Minibinder designs against a bacterial DUF3052 family protein

Target, a bacterial DUF3052 family protein: METSKSAVRGPQKRRWLSEQKLGTTERSRVAAKYAPDDYAQLLKPVPPSVVFEKKVSQRTDIVHVFSDKKSSLKAELVALRKSIKSDAVVWVSWPKKASKVQTDIIEDTVRELALPLGFVDVKVCAVSEVWSGLKLVVRKELR

Starting binder: NEDFEEFIRVLEDLAEDYEDDREMLDFLIDSAFEIAYEEGDLKELLEYLEKTDSKTARKYRKKLQ

Predicted starting complex, target first:
């Protein structure tokens, strides 16, 4: 039987959460909402220029929201549109289908919620073996 | 209906996180109103306001006047 070395799962996908892959710049301030307990470990290793904060503020450069319910995600995105600075990045993560976590969120769900609020989607990637991620930014004309 | 009630519940929790931020509270209230109007959920919003005695709900009720 042939073995495939092109498996999509595994350690390579976890490295996509590095400072570079989250779209951070120097001294990025990151706030994670509802993140898994091992979130900081998913960002192996964390550059000293990244600061993790518990609350979102006008100084936050990146917000990473984890959600498994469309209604909760909608409320979070509504609040973020006001609470973030206009050039902040918002990452949304939801459970992959393969994780077997029950959810009413798929990739298009995130777009359905985010685009009317003035976000645009930039890219999608795996965040971990459990989580998918979609990168959002505020539409330029709203900045 | 169930999705709208969950949406409002989460917004109220967020409003507690920002209780010292009047701009954020006003924005959350305005957003709930706008969404309820657009989605046809005004009845559910009004029912929520009648049965809930929170700082957020009191602000919503004042906005209706």

All structures and changes in binding described here were predicted by computation, not measured.

Design 1. E19K/F27Y changed a loop and helix 2 of the starting binder, which had no reliable placement on the target. The variant showed far better predicted binding and became the template, the basis for further edits. Y27 lay against target V78 and K82 and hydrogen-bonded to the V78 backbone, while binder K19 made no lasting contact. The added hydroxyl may have anchored helix 2, although the edits were not tested separately.

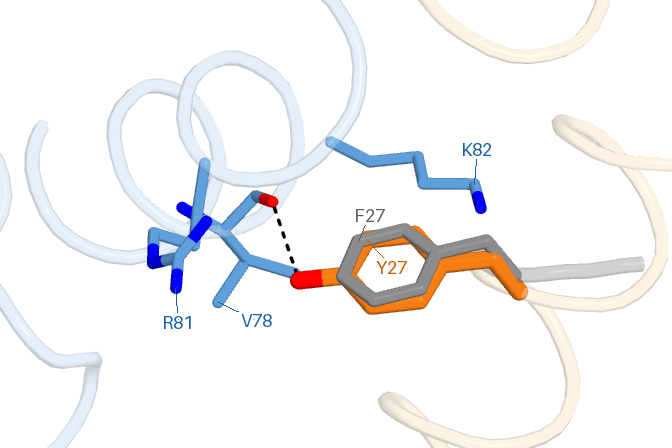
F27Y beside target V78, R81 and K82, with the old side chain in gray, the new one in orange and target residues in blue. These views use one predicted model apiece and draw its polar contacts as dashes; the text follows the consensus of the predictions, so the two can differ.

Design 2. D3E lengthened an acidic side chain in helix 1 that sat near target D104. Once it was introduced, the modelled interaction persisted essentially unaltered, and the template was kept. E3 was still close to D104, so any repulsion between the negative charges probably remained.

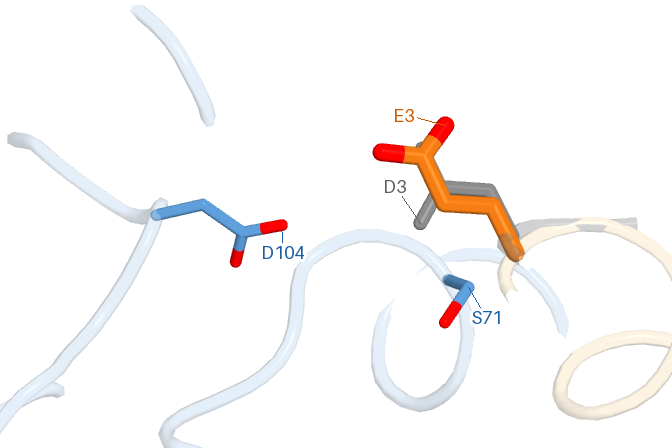
D3E with target S71 and D104.

Design 3. D41W replaced a helix 3 aspartate that had no stable contact with the target. With this edit, the predicted association improved greatly, and the variant became the template. W41 rested against target S71, probably adding buried surface beyond an aspartate's reach. Helix 1 contacts also shifted: binder D3 and E6 met target K69, leaving target D104 and S71 respectively, E6 came near the like-charged target D68, and binder F7 left target K74.

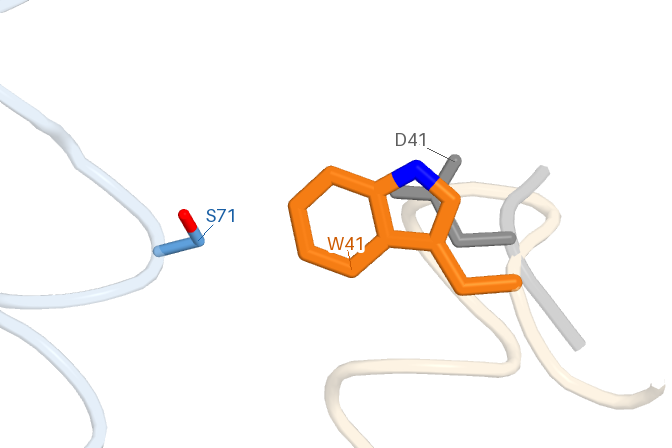
D41W with target S71, the old binder overlaid on the new pose.

Design 4. L14K/L28F replaced a helix 1 leucine touching target A75 and A79 and a helix 2 leucine touching A79. Judged against the template, the variant's predicted hold was far looser, and it was dropped. No dependable binding arrangement emerged. A charge or a bulky ring may have suited this small nonpolar patch poorly, but their effects could not be separated.

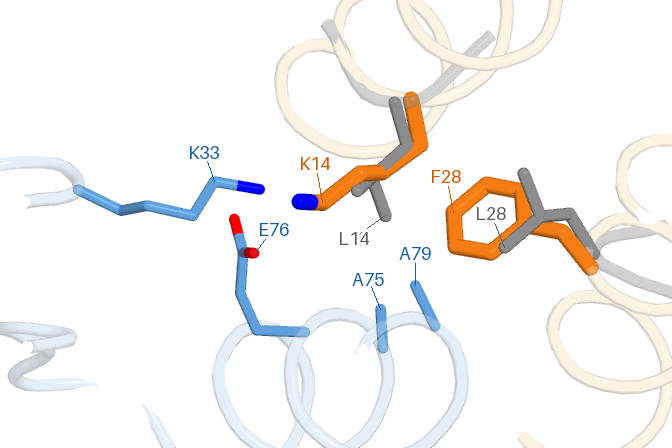
L14K/L28F overlaid on the earlier pose, with target K33, A75, E76 and A79.

Design 5. Y18K removed a helix 1 tyrosine that leaned on target S83 and hydrogen-bonded to it. The variant showed much poorer predicted binding and was not kept. K18 only grazed target V56 and S83. A flexible lysine apparently could not replace a ring that both covered the serine and held a hydroxyl in position.

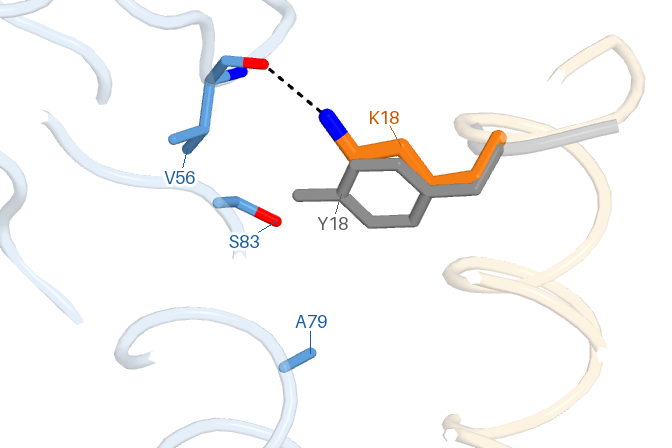
Y18K with target V56, A79 and S83.

Design 6. E5D/T52V altered residues in helices 1 and 3, neither in sustained contact with the target. Once the pair was introduced, the computed interaction stayed about the same, and the template stood. Neither D5 nor V52 engaged the target, which probably explained the lack of effect.

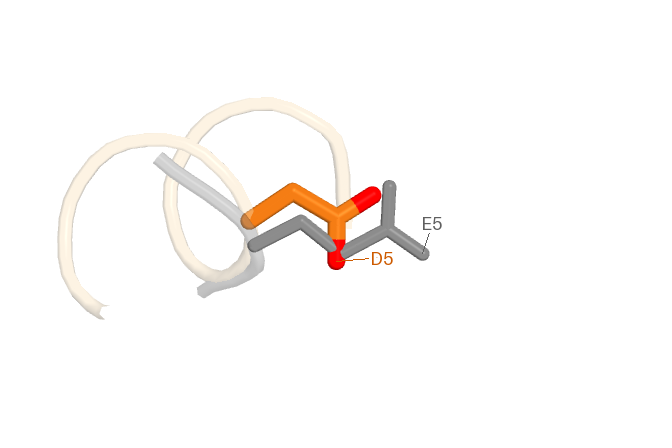
E5D, with no target residue near enough to be drawn.

Design 7. E6S shortened a helix 1 glutamate that touched target K69, hydrogen-bonded to target S72 and lay near the acidic target D68. With this edit, the predicted association seemed to hold, and the template was unchanged. S6 kept the K69 and S72 contacts without the like-charge pairing, while binder E2 reached K69 and binder V10 reached S72. However, binder D3 moved back near target D104, perhaps trading one repulsion for another.

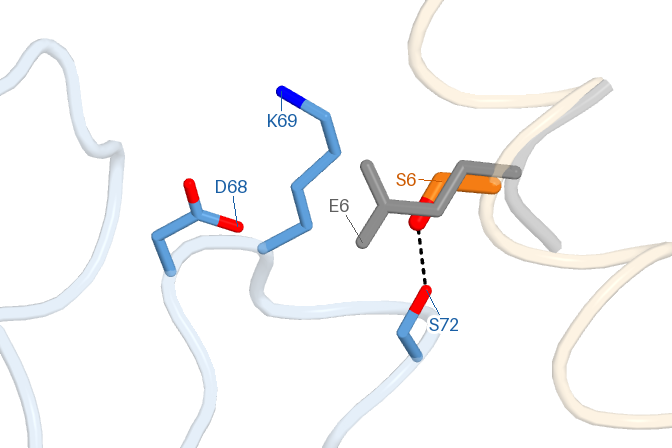
E6S with target D68, K69 and S72.

Design 8. V10M/Y18Q changed two helix 1 residues, the valine lying against target Y34 and E76 and the tyrosine bonded to target S83. Compared with the template, the modelled hold was far looser, and both edits were discarded. The binder could not be placed with confidence. Losing the ring may have hurt, as in design 5, and the longer methionine may also have crowded its site.

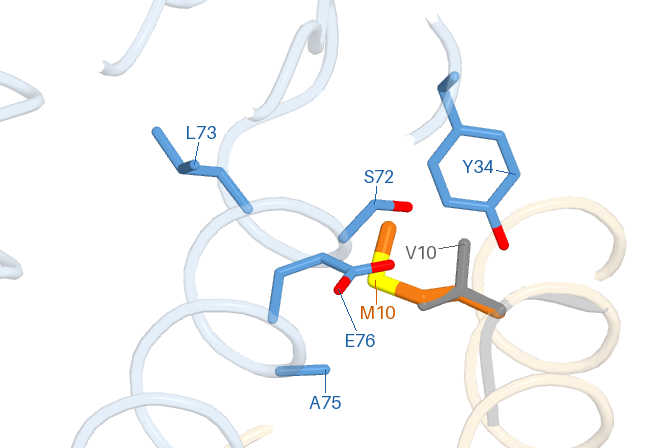
V10M overlaid on the earlier pose, with target Y34, S72, A75 and E76.

Design 9. E6S/E12S/S31Q/T56A combined the edit beside target D68, K69 and S72 with three others. Binder S31 in helix 2 touched target V78, whereas E12 in helix 1 and T56 in helix 4 had no regular target partner. The variant showed better predicted binding and became the template. S6 retained target K69 and S72, Q31 retained V78, and binder S12 and A56 stayed unengaged. Binder F7 left target S71 for A75 and gained a backbone hydrogen bond to S72. Binder D3 approached target D104, while binder L14 and M24 lost target A75 and S83 respectively. Since E6S alone had been neutral, the gain probably needed at least one other edit, perhaps through a subtle reseating of the helices.

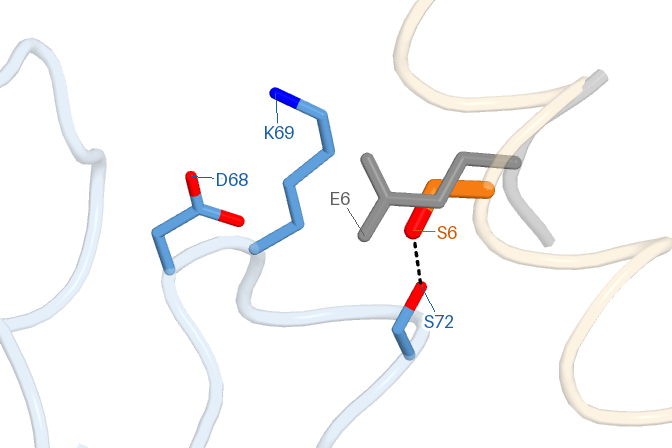
E6S with target D68, K69 and S72.

Design 10. D3Y/Q31M replaced the helix 1 aspartate, now salt-bridged to target K69 though near target D104, and the helix 2 glutamine on target V78. Once these edits were introduced, the predicted interaction weakened, and they were not carried forward. The binder took a different pose, with M31 against target L117 and L142 and Y3 just brushing target L115. Losing the salt bridge while adding hydrophobic surface may have drawn it toward these leucines.

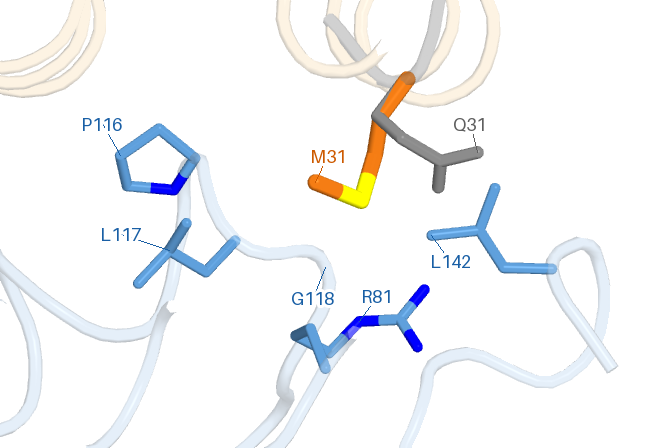
Q31M with target R81, P116, L117 and L142, the old binder overlaid on the new pose.

Design 11. S6E/R9E/R22D/E50R changed four charges. In helix 1, S6 contacted target K69 and S72, and R9 lay on target Y34; binder R22 in helix 2 and E50 in helix 3 had no persistent contacts. With these edits, the modelled association deteriorated sharply, and the template was retained. E6 touched K69 and S72 but lacked the hydrogen bond and sat near target D68, while E9 scarcely reached Y34. Binder F7 lost its backbone bond to S72, although binder L14 regained target A75. The two helix 1 glutamates were plausible causes, but no edit was isolated.

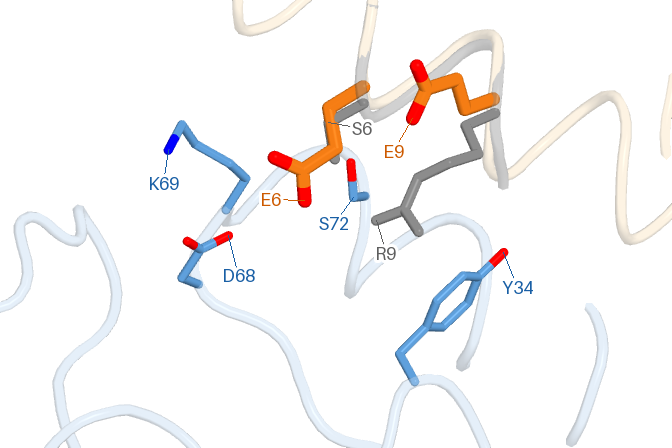
S6E/R9E with target Y34, D68, K69 and S72.

Design 12. D3Y/D17E altered both ends of helix 1, where D3 paired with target K69 and D17 only skimmed target K55. Judged against the template, the computed hold was much looser, and the variant was set aside. It found no well-defined position on the target. Both designs containing D3Y had lost ground, suggesting that the salt bridge mattered, though each carried a second edit.

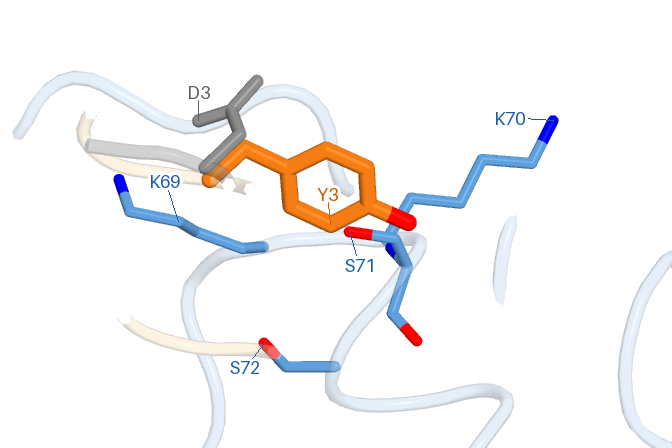
D3Y overlaid on the earlier pose, with target K69, K70, S71 and S72.

Design 13. F7L replaced the helix 1 phenylalanine that covered target A75 and made a backbone hydrogen bond to target S72. The variant showed poorer predicted binding and was dropped. L7 kept that bond but lost A75, and binder Y27 lost its bond to the target V78 backbone. The larger ring probably filled space that helped seat both helices.

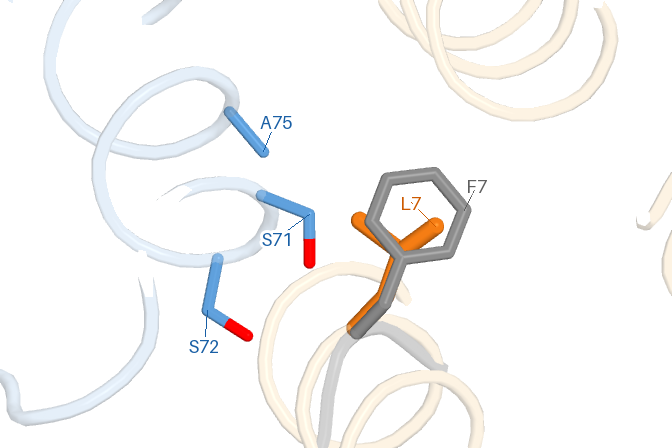
F7L with target S71, S72 and A75.

Design 14. L14N put a polar amide in place of the helix 1 leucine touching target A79. Once it was introduced, the predicted interaction persisted with little change, and the template kept leucine. N14 hydrogen-bonded to target K33, and binder V10 picked up target A75. These contacts may have compensated for the lost nonpolar packing.

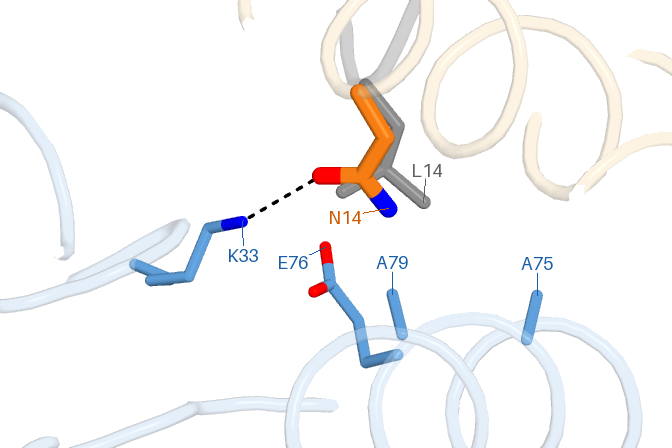
L14N with target K33, A75, E76 and A79.

Design 15. L28W enlarged the helix 2 residue that sat on target A79. With this edit, the computed association deteriorated severely, and the template stayed as it was. No convincing complex was predicted. A helix lying close over an alanine leaves little room, so tryptophan was probably too large, as phenylalanine may have been in design 4.

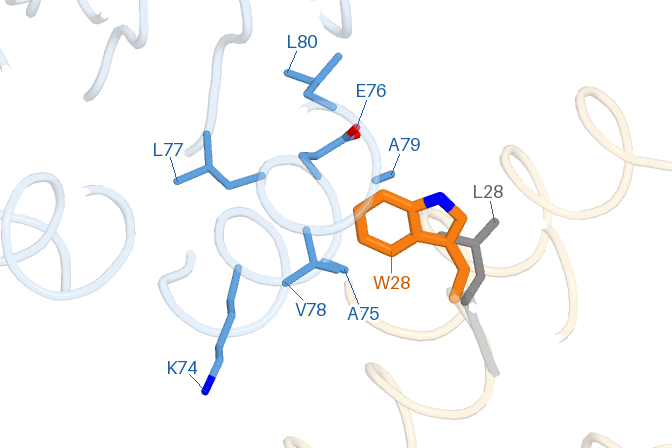
L28W overlaid on the earlier pose, with target residues K74 through L80.

Design 16. E38D shortened the helix 2 glutamate that formed a salt bridge with target K74. Relative to the template, the predicted hold was neither firmer nor looser, and the edit was not adopted. D38 made only marginal contact with K74. The bridge therefore seemed to contribute little, as is common for charge pairs open to water.

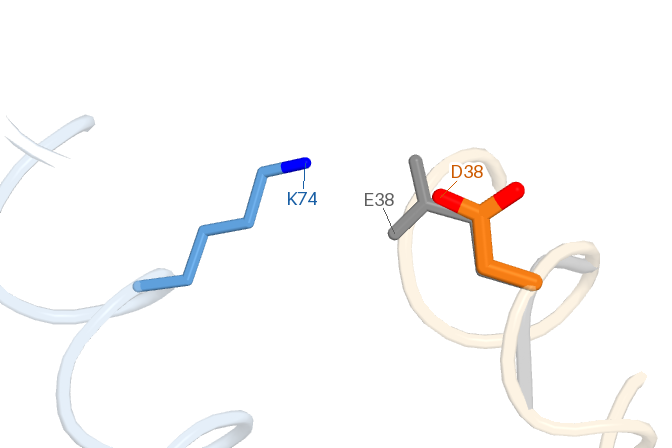
E38D with target K74.

Design 17. L28I/W41D changed the helix 2 leucine on target A79 and reverted the helix 3 tryptophan on target S71. The variant showed far poorer predicted binding and was discarded. Its placement was too uncertain to assign contacts. Undoing the gain of design 3 was a likely cause, and isoleucine's branching near the backbone may have added to the loss.

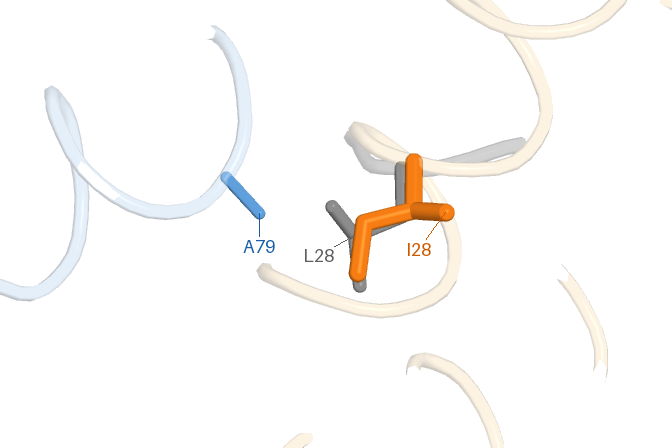
L28I with target A79.

Design 18. R9H/I35L replaced the helix 1 arginine on target Y34 and the helix 2 isoleucine against target K74 and A75. Once both were introduced, the modelled interaction weakened greatly, and neither was kept. The binder had no settled pose. Histidine may have lacked arginine's reach, or leucine may have fitted less snugly than isoleucine, but there were no reliable contacts to decide between these readings.

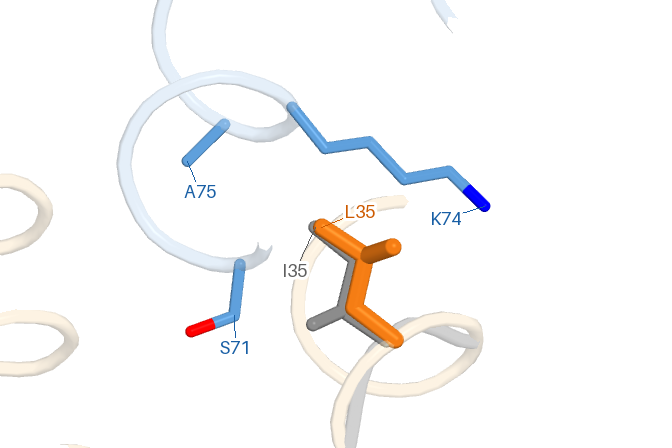
I35L overlaid on the earlier pose, with target S71, K74 and A75.

Design 19. S6K/I35W enlarged the helix 1 serine contacting target K69 and S72 and the helix 2 isoleucine contacting target K74 and A75. With these edits, the predicted association deteriorated steeply, and the template was retained. No trustworthy arrangement was found. The new lysine may have been repelled by K69 and the tryptophan may have crowded A75, but neither was tested alone.

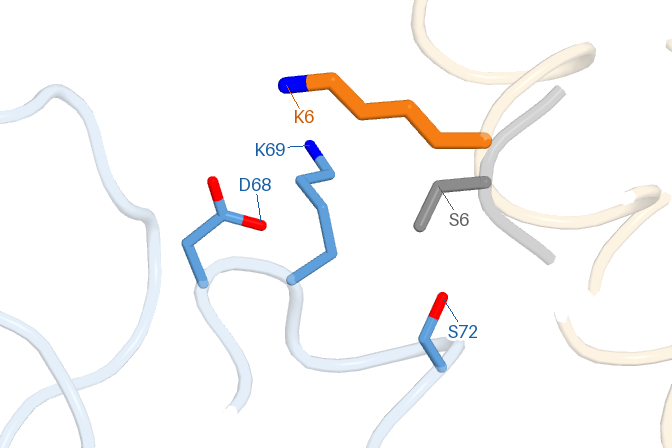
S6K with target D68, K69 and S72.

The best overall was design 9, carrying E6S/E12S/E19K/F27Y/S31Q/D41W/T56A. It was predicted to bind far better than the starting binder, with a confidently modelled interface.

Final binder: NEDFESFIRVLSDLAEDYKDDREMLDYLIDQAFEIAYEEGWLKELLEYLEKTDSKAARKYRKKLQ

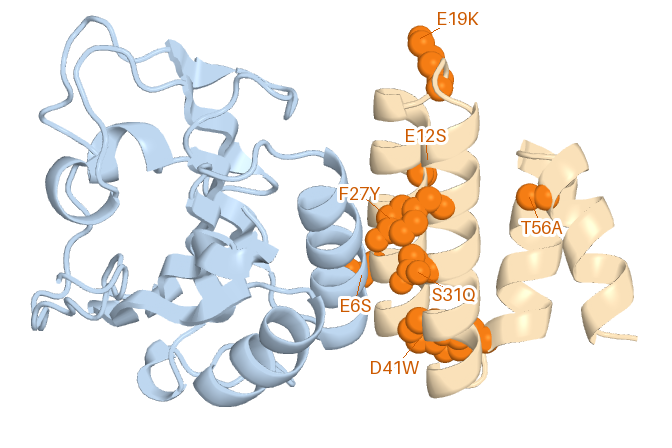
The whole final complex, with the target in pale blue, the binder in pale orange and side chains that differ from the start as orange spheres.

The predictions favored a binder that laid helices 1 and 2 along the target helix from S71 to S83. At the center, target A75 and A79 took closely fitting nonpolar side chains: binder F7 and I35 on the first, and L14, M24 and L28 on the second. Position 7 did better with phenylalanine than leucine, and position 28 with leucine than tryptophan, whereas position 14 tolerated a hydrogen-bonding asparagine. Aromatic binder residues flanked this center, with W41 on target S71, Y18 bonded to target S83 and Y27 bonded to the target V78 backbone. Single edits supported W41 and Y18, while Y27 arrived together with E19K.

Around the edges, the favored design placed binder D3 opposite target K69, a small neutral S6 by target S72, Q31 on target V78, and R9, V10 and D13 against target Y34. Evidence here came mostly from combined edits, and D13 was never varied. The predictions argued against extra bulk at binder position 28 and against removing the rings at 7, 18 or 41. Less certainly, they disfavored tyrosine at 3, lysine at 6 and replacement of R9, V10 or I35. Shortening binder E38, or editing the noncontacting positions 5 and 52, made little predicted difference.